# Minibinder notes: restriction endonuclease domain-containing protein

The target is a restriction endonuclease domain-containing protein from unclassified bacteria; the sequence shown may be a single domain of it.

Target sequence: MRLVRAARSQYAASGYTRIFADLPGERPPRSLHLPGFSPSRPDLTGRDPANRLLVVEVETCDTLDLEETARQWQLFRAYADNCGGEFHLVVPEECRDRATEILDRLSLRVDRLLSFPLAEA

Starting minibinder: MFYAQVFEELGDRADDLAEEGGFSYDAEIQDEFITEVIEKNPDFDPSKYSASDIALAAYDLFRAYVESQ

Predicted structure:
């Protein structure tokens, strides 16, 4: 939750628009569907100044190694490629290196990897 | 191909309608309507149709669905 809010604030400050985030009292992003993949809802979506779709997934250190997480990343990567958008991954700074290792193992590229401190907020 | 572009354009229109009408819907219904538009067009040729063409046709199905509720 706090990482989603931090990412939302940073994207809004960077000129992204039409931001939907999976936060209490807000409208979450749509579940994304693509033939050949199980659908899933990203934590945040938006549009860059060129109106390209941004898909963002936010993880905790505990979720990085889950099989379902890998499936979500593969869907979001493929969806972004299919529509000419971007896929960004947001993780706690404490496990950024682990996230990089997993991406390398999956041969999966993100357009941006963001990290934030886990502490308080 | 351009499926995600269709899905996004349909979703934007469907979300606007849902907000105006005060209802929610499952995104799976978008997938069903897009599929129906594509399958009902036996001469479908992606080079001859834009993502917007397909999204608007699927949106017509979505509006009819909403009105039937």

The interfaces described here were generated by a model and their effects on binding were predicted from those models; nothing was measured.

Round 1. The first mutation was F7Y, in the binder's helix 1. In the starting design, Phe7 packed against target Leu32, His33 and Tyr79. The change brought a large predicted loss, and the new side chain could not be placed reliably. Tyrosine keeps the aromatic ring but adds a polar hydroxyl, which probably suited this packed spot poorly. The starting design stayed the template.

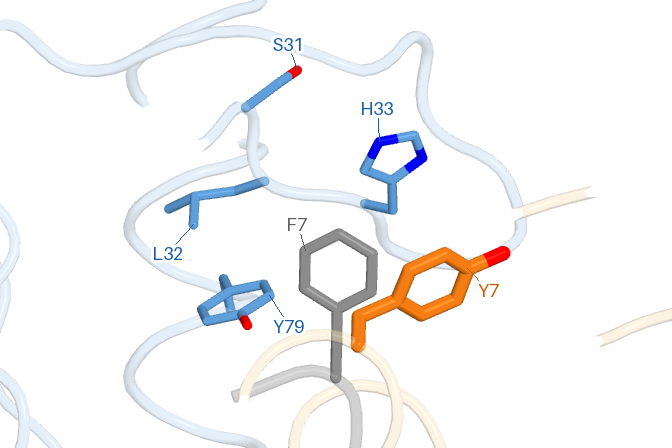
F7Y, with the old side chain in gray, the new one in orange and target residues Ser31, Leu32, His33 and Tyr79 in blue. Throughout, dashed lines are the polar contacts of just the one model drawn; the discussion ignores those that don't recur across predictions.

Round 2. Three helix 1 mutations were combined: F7R + E8L + G11E. Phe7 had the packing described above. Glu8 formed salt bridges with target Arg30 and Arg47, hydrogen-bonded to Tyr79 and packed on Leu53 and Tyr79, while the backbone of Gly11 hydrogen-bonded to Arg30. A large predicted loss followed, with no trustworthy position for any of the three new residues. Putting a charge in place of the aromatic ring and removing the charge of Glu8 were both plausible causes, but the combination cannot separate them. The template was unchanged.

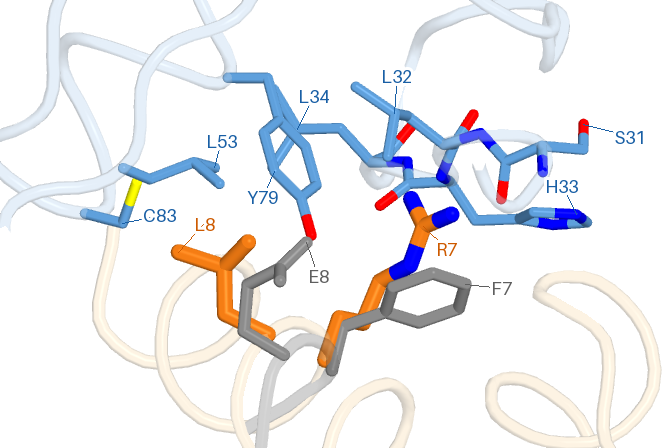
F7R and E8L, laid onto the earlier design's pose, near target Leu32, His33, Leu53 and Tyr79.

Round 3. F7T replaced the same phenylalanine, with its contacts to target Leu32, His33 and Tyr79, by a small, partly polar residue. The model predicted another large loss and gave no dependable placement for Thr7. Threonine has much less surface to offer than phenylalanine, so lost packing is the likely reason. The mutation was dropped.

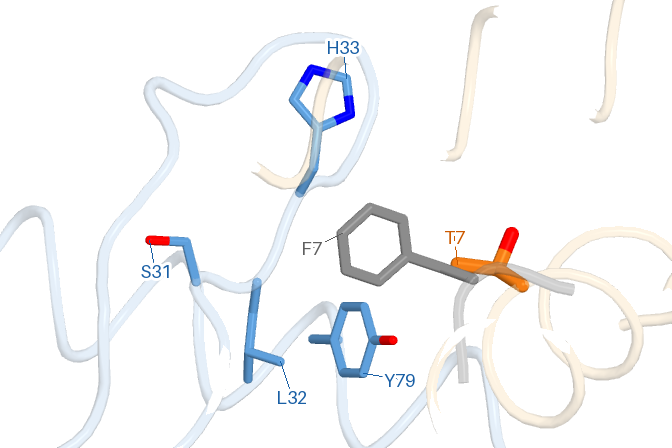
F7T beside target Ser31, Leu32, His33 and Tyr79.

Round 4. The next set was F7L + E8N + D12E. Besides the roles of Phe7 and Glu8 already given, Asp12 in helix 1 formed salt bridges with target Arg18, Arg30 and Arg47. Again the predicted loss was large, and none of the new side chains settled in a reliable pose. Asparagine carries no charge to pair with the arginines, which may have contributed, though the three effects cannot be told apart. The starting design remained the template.

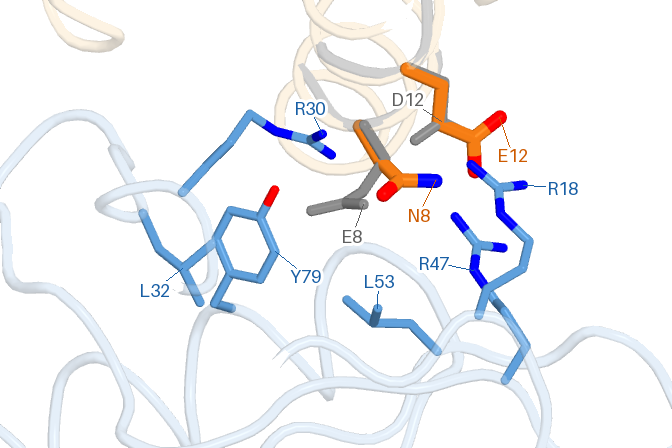
E8N and D12E, laid onto the earlier design's pose, near target Arg18, Arg30, Arg47 and Tyr79.

Round 5. Q30M changed a helix 2 residue at the edge of the interface, where Gln30 made only slight contact with target Arg30. This produced a predicted gain, and Q30M was carried into the template. Met30 touched Arg30 just as lightly as glutamine had, so the contacts do not explain the improvement.

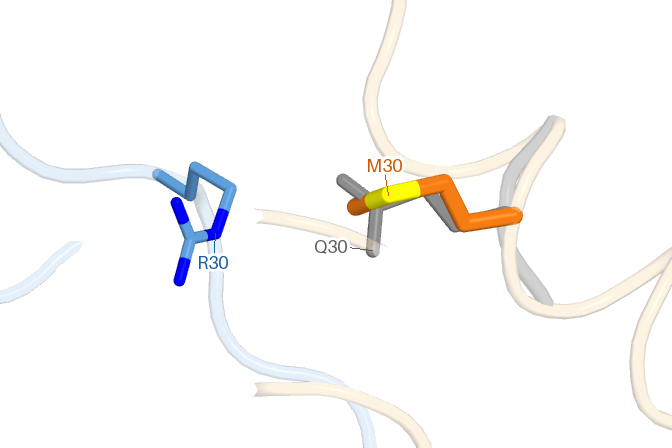
Q30M near target Arg30.

Round 6. Y25W enlarged an aromatic residue in the loop before helix 2. Tyr25 had only grazed target Arg30. The result was a large predicted loss, even though Trp25 now packed on Arg30, Tyr3 gained packing on His33 and Ala27 gained packing on Pro39. Asp12 lost its salt bridge with Arg47, so the bulkier ring may have come at the expense of charge pairing elsewhere. The template kept Tyr25.

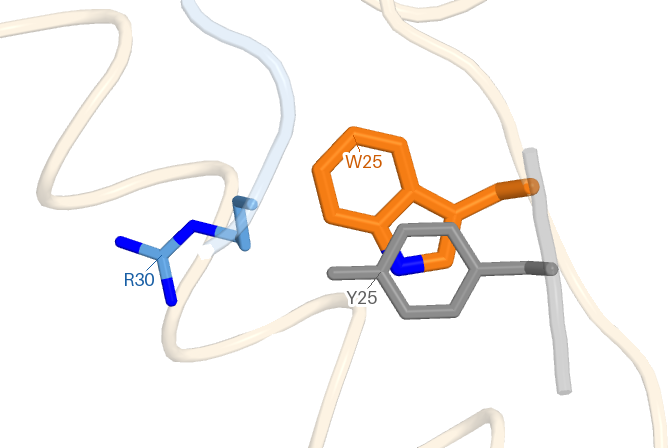
Y25W near target Arg30.

Round 7. A27D placed an acid in helix 2, where Ala27 lightly touched target Ser31 and His33. There was essentially no predicted change, and the mutation was not kept. Asp27 packed on Arg30 and Ser31, hydrogen-bonded to the backbone of Ser31 and formed a salt bridge with Arg41; Tyr3 also packed on His33. Meanwhile, Glu19 lost its salt bridge with Arg27. One ionic contact may simply have offset the other.

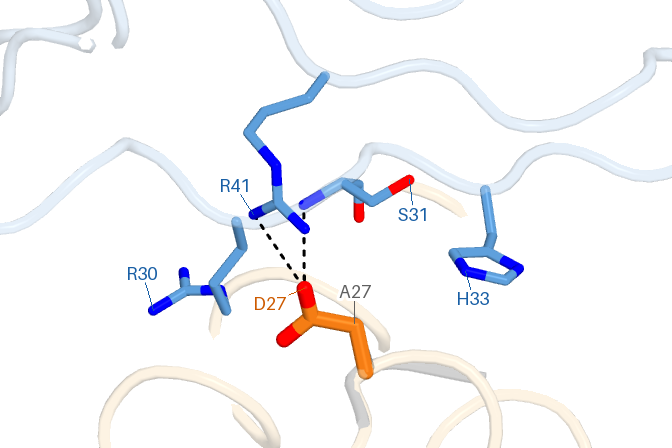
A27D near target Arg30, Ser31, His33 and Arg41.

Round 8. F2S swapped a large aromatic for a small polar residue in the binder's N-terminal loop, where Phe2 had made little contact with target Asn82. It gave a predicted gain and joined Q30M in the template. The Ser2 side chain hydrogen-bonded to the backbone of Asn82. Glu8 added a backbone hydrogen bond to Tyr79 and packing on Cys83, and Asp16 formed a salt bridge with Arg18. In exchange, Met1 and Tyr3 lost backbone hydrogen bonds to Asn82, and Tyr3 lost packing on Leu34. A polar side chain next to the exposed backbone of Asn82 is a likely part of the benefit.

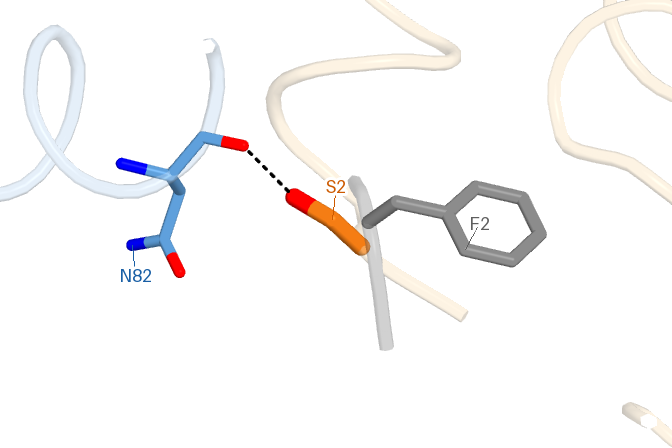
F2S beside target Asn82.

Round 9. Y3W + E8Y + M30F brought three aromatic residues in together. In the template, Tyr3 packed on target Pro35, Glu8 held its salt bridges with Arg30 and Arg47 along with its Tyr79 contacts, and Met30 lightly touched Arg30. The set incurred a large predicted loss, with all three new side chains poorly defined. Tyrosine at position 8 cannot replace a negative charge, a probable contributor, but the other two changes were not isolated. None was kept.

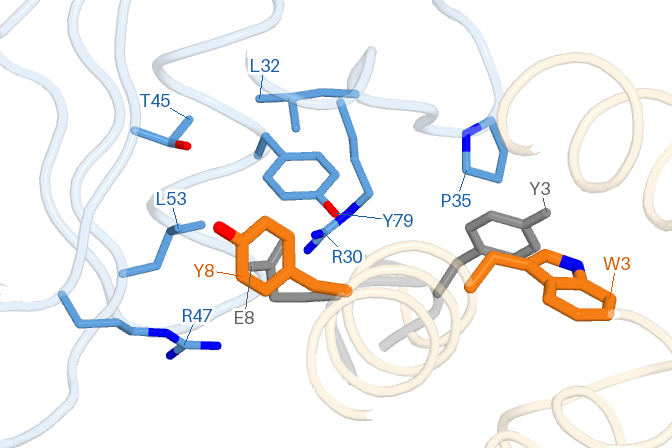
Y3W and E8Y near target Arg30, Pro35, Arg47, Leu53 and Tyr79.

Round 10. S2Q + E8Y + M30D altered the loop, helix 1 and helix 2. Ser2 had hydrogen-bonded to the backbone of target Asn82, Glu8 had bridged Arg30 and Arg47, and Met30 had been peripheral. The trio scored a large predicted loss. Gln2 only brushed Asn82, Tyr8 packed on Arg47 and Leu53 without any salt bridge, and Asp30 made no steady contact. Tyr3 gained packing on His33 and Leu61 on Arg30, but Asp31 lost its contacts with His33. Losing the charge at position 8 probably hurt, though its share is unknown. The template did not move.

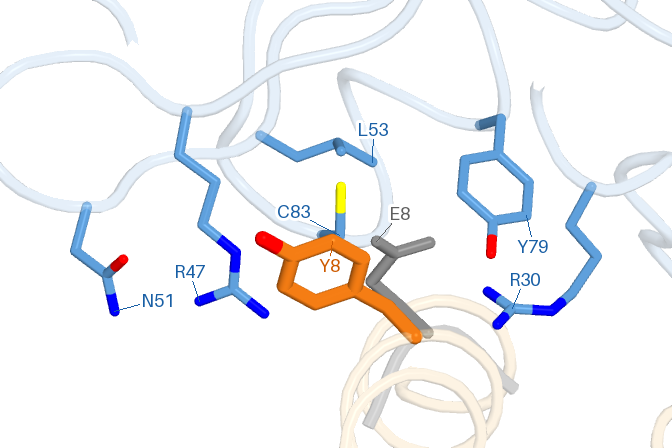
E8Y near target Arg30, Arg47, Leu53 and Tyr79.

Round 11. D15Y changed a helix 1 acid that formed salt bridges with target Arg27 and Arg30. A large predicted loss resulted. Tyr15 packed on Arg18 and Phe20 and hydrogen-bonded to Arg27, and Ser2 and Tyr3 gained contacts with Asn82 and Leu34. Against that, both salt bridges vanished, Phe7 lost packing on Leu32 and Tyr79, and Glu8 lost its backbone hydrogen bond to Tyr79. A neutral ring was probably a poor substitute for a negative charge between two arginines. Asp15 stayed.

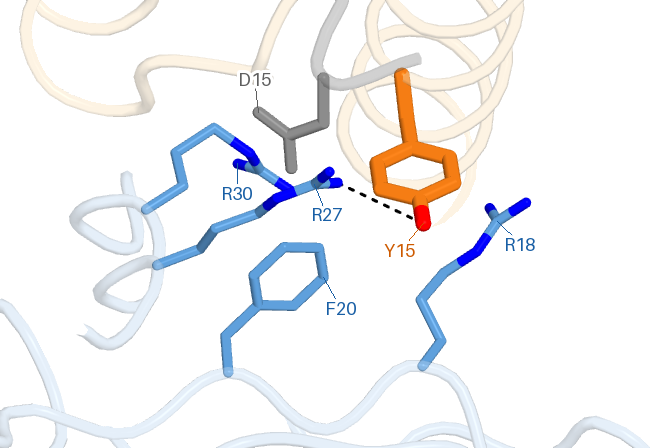
D15Y near target Arg18, Phe20, Arg27 and Arg30.

Round 12. F7L tested leucine alone at position 7, where the template's Phe7 packed on target Arg30, Leu32, His33 and Tyr79. The predicted loss was large. Leu7 kept only His33. Ser2 and Tyr3 gained contacts with Asn82 and Leu34, while Glu8 lost contacts with Tyr79 and Cys83 and Gly11 lost its backbone hydrogen bond to Arg30. Leucine is greasy but smaller and not aromatic, which may explain the reduced packing. The template kept Phe7.

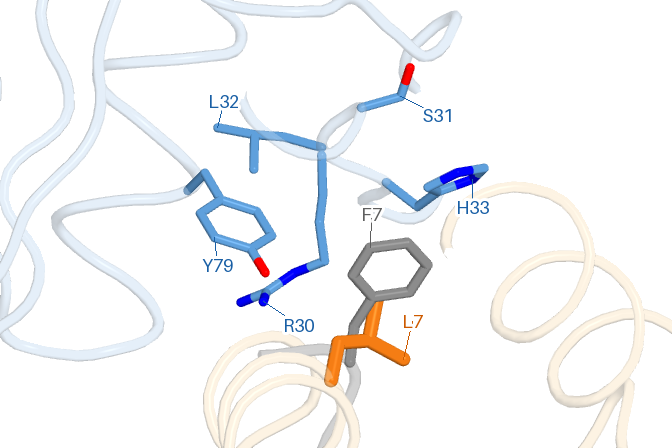
F7L near target Arg30, Leu32, His33 and Tyr79.

Round 13. S2T + D16W + A27T spanned the loop and both helices. Ser2 hydrogen-bonded to the backbone of target Asn82, Asp16 formed a salt bridge with Arg18, and Ala27 sat lightly against Ser31 and His33. Together they yielded a predicted gain, and all three entered the template. Thr2 kept the backbone hydrogen bond, added one to the Asn82 side chain and packed on that residue. Thr27 packed on Ser31 and His33 and hydrogen-bonded to His33, whereas Trp16 had no steady target contact. Tyr3 gained contacts with His33, Leu34 and Asn82; Glu8 and Asp31 gave some up. The two threonines, able both to pack and to hydrogen-bond, are plausible contributors, but no single mutation can be credited.

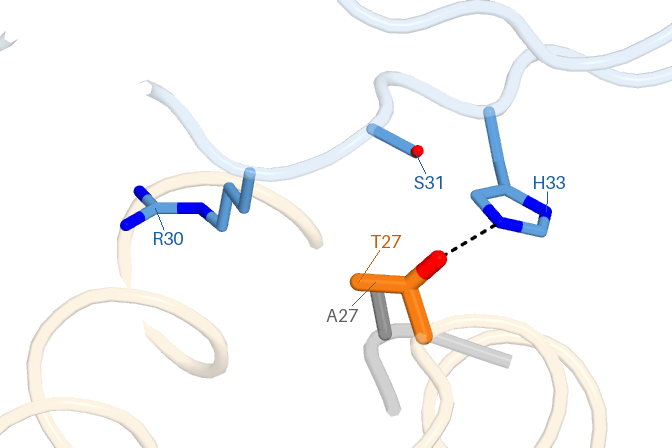
A27T near target Arg30, Ser31 and His33.

Round 14. D15L returned to the acid in helix 1, which still paired with target Arg27 and Arg30 and packed on Arg27. The outcome was a large predicted loss. Leu15 packed on Phe20 but could form no salt bridge. Tyr25 gained packing on Arg27, and Thr27 shifted its contacts from Ser31 and His33 to Pro28; Asp12 also lost its salt bridge with Arg30. Removing negative charge from this arginine-rich patch is the likely reason. The mutation was rejected.

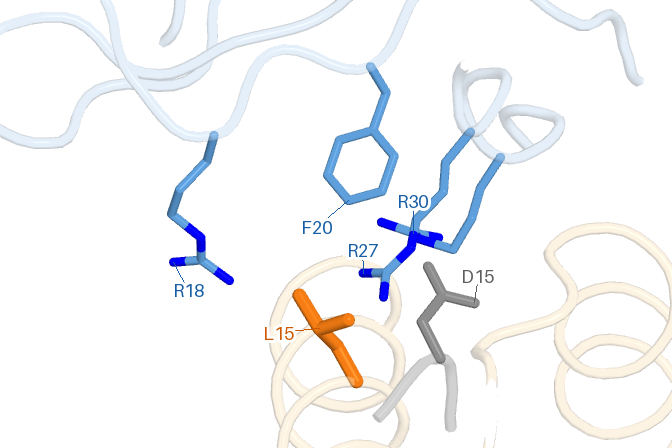
D15L near target Arg18, Phe20, Arg27 and Arg30.

Round 15. L10F enlarged a helix 1 residue with no steady target contact. The prediction was essentially flat, and Phe10 made no steady contact either. That fits a position facing away from the interface. Leu10 was retained.

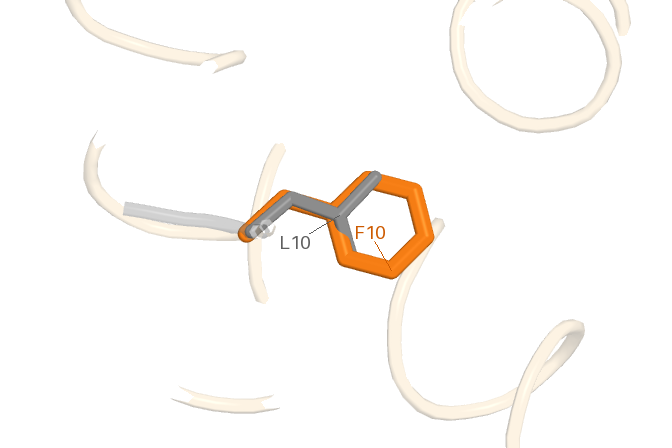
L10F, with no target residue close enough to be drawn.

Round 16. A4G + E8S + G11K changed three helix 1 positions. Ala4 packed on target Tyr79, Asn82 and Cys83, and its backbone hydrogen-bonded to Asn82; Glu8 kept its salt bridges with Arg30 and Arg47; Gly11 lay near Arg30. A large predicted loss came back, without a dependable pose for any new residue. Losing an acid at position 8 and adding a positive charge near Arg30 both look unfavorable, but their effects were not separated. The template stood.

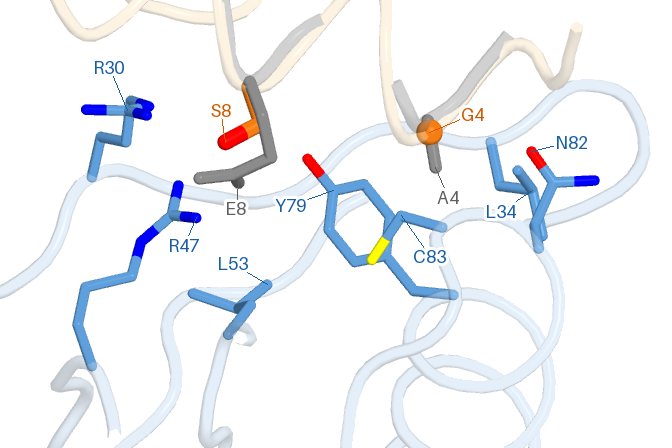
A4G and E8S, laid onto the earlier design's pose, near target Arg30, Arg47, Tyr79, Asn82 and Cys83.

Round 17. E8R reversed the charge of Glu8, which bridged target Arg30 and Arg47, hydrogen-bonded to Tyr79 and packed on Leu53 and Tyr79. It caused a large predicted loss, and Arg8 had no reliable placement. Repulsion between like charges is the simplest explanation. Glu8 was kept.

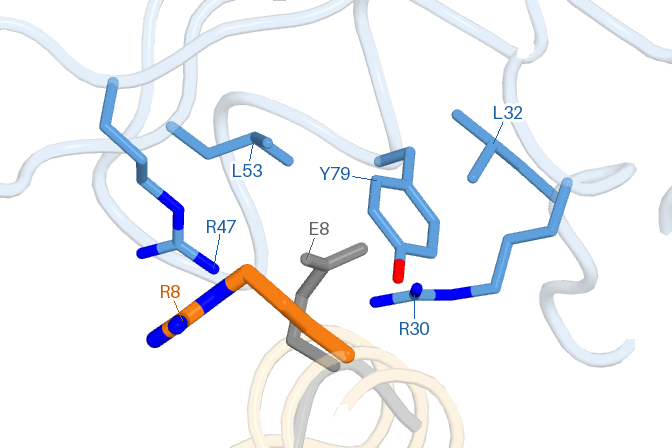
E8R, laid onto the earlier design's pose, near target Arg30, Arg47, Leu53 and Tyr79.

The best design overall was the one from round 13. It differed from the start by F2T + D16W + A27T + Q30M and showed a large predicted gain over it.

Final design: MTYAQVFEELGDRADWLAEEGGFSYDTEIMDEFITEVIEKNPDFDPSKYSASDIALAAYDLFRAYVESQ

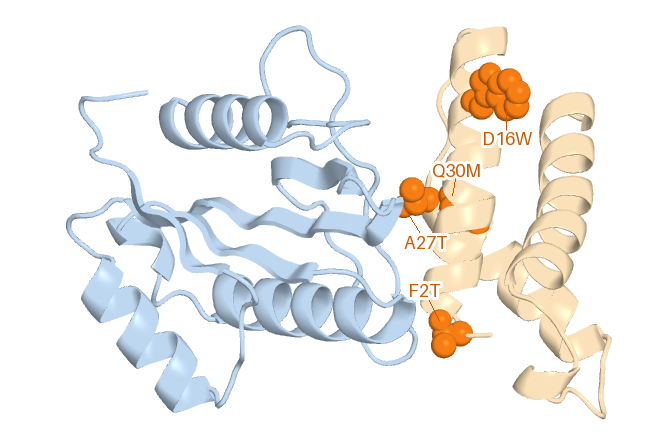
The whole final complex, with the target in pale blue, the binder in pale orange and the side chains that differ from the start as orange spheres.

What this target wants from a binder

The predictions favor a helix 1 that brings negative charge to the target's arginines. Glu8 served Arg30 and Arg47, and every replacement tried there came with a large predicted loss, though only the switch to arginine was tested alone. Asp15 served Arg27 and Arg30, and neither tyrosine nor leucine could stand in for it. Asp12 did similar work, but its only replacement came within a losing combination, so its own importance is unproven.

Between these acids, position 7 calls for phenylalanine against Leu32, His33 and Tyr79. Tyrosine, threonine and leucine each failed there alone, which argues for a full-sized aromatic ring without an added polar group.

Beside Asn82, the predictions favor a small hydroxyl-bearing residue at position 2: serine helped alone, and threonine was part of a later gain. At position 27, aspartate was neutral, while threonine arrived in that same gain, so its benefit is likely but not isolated. Methionine was favored over glutamine at position 30 for reasons the contacts do not show. Tyr25 is best left alone, since tryptophan there cost much despite added packing. Above all, avoid removing or reversing the acids that face the arginines, or trimming the aromatic ring at position 7.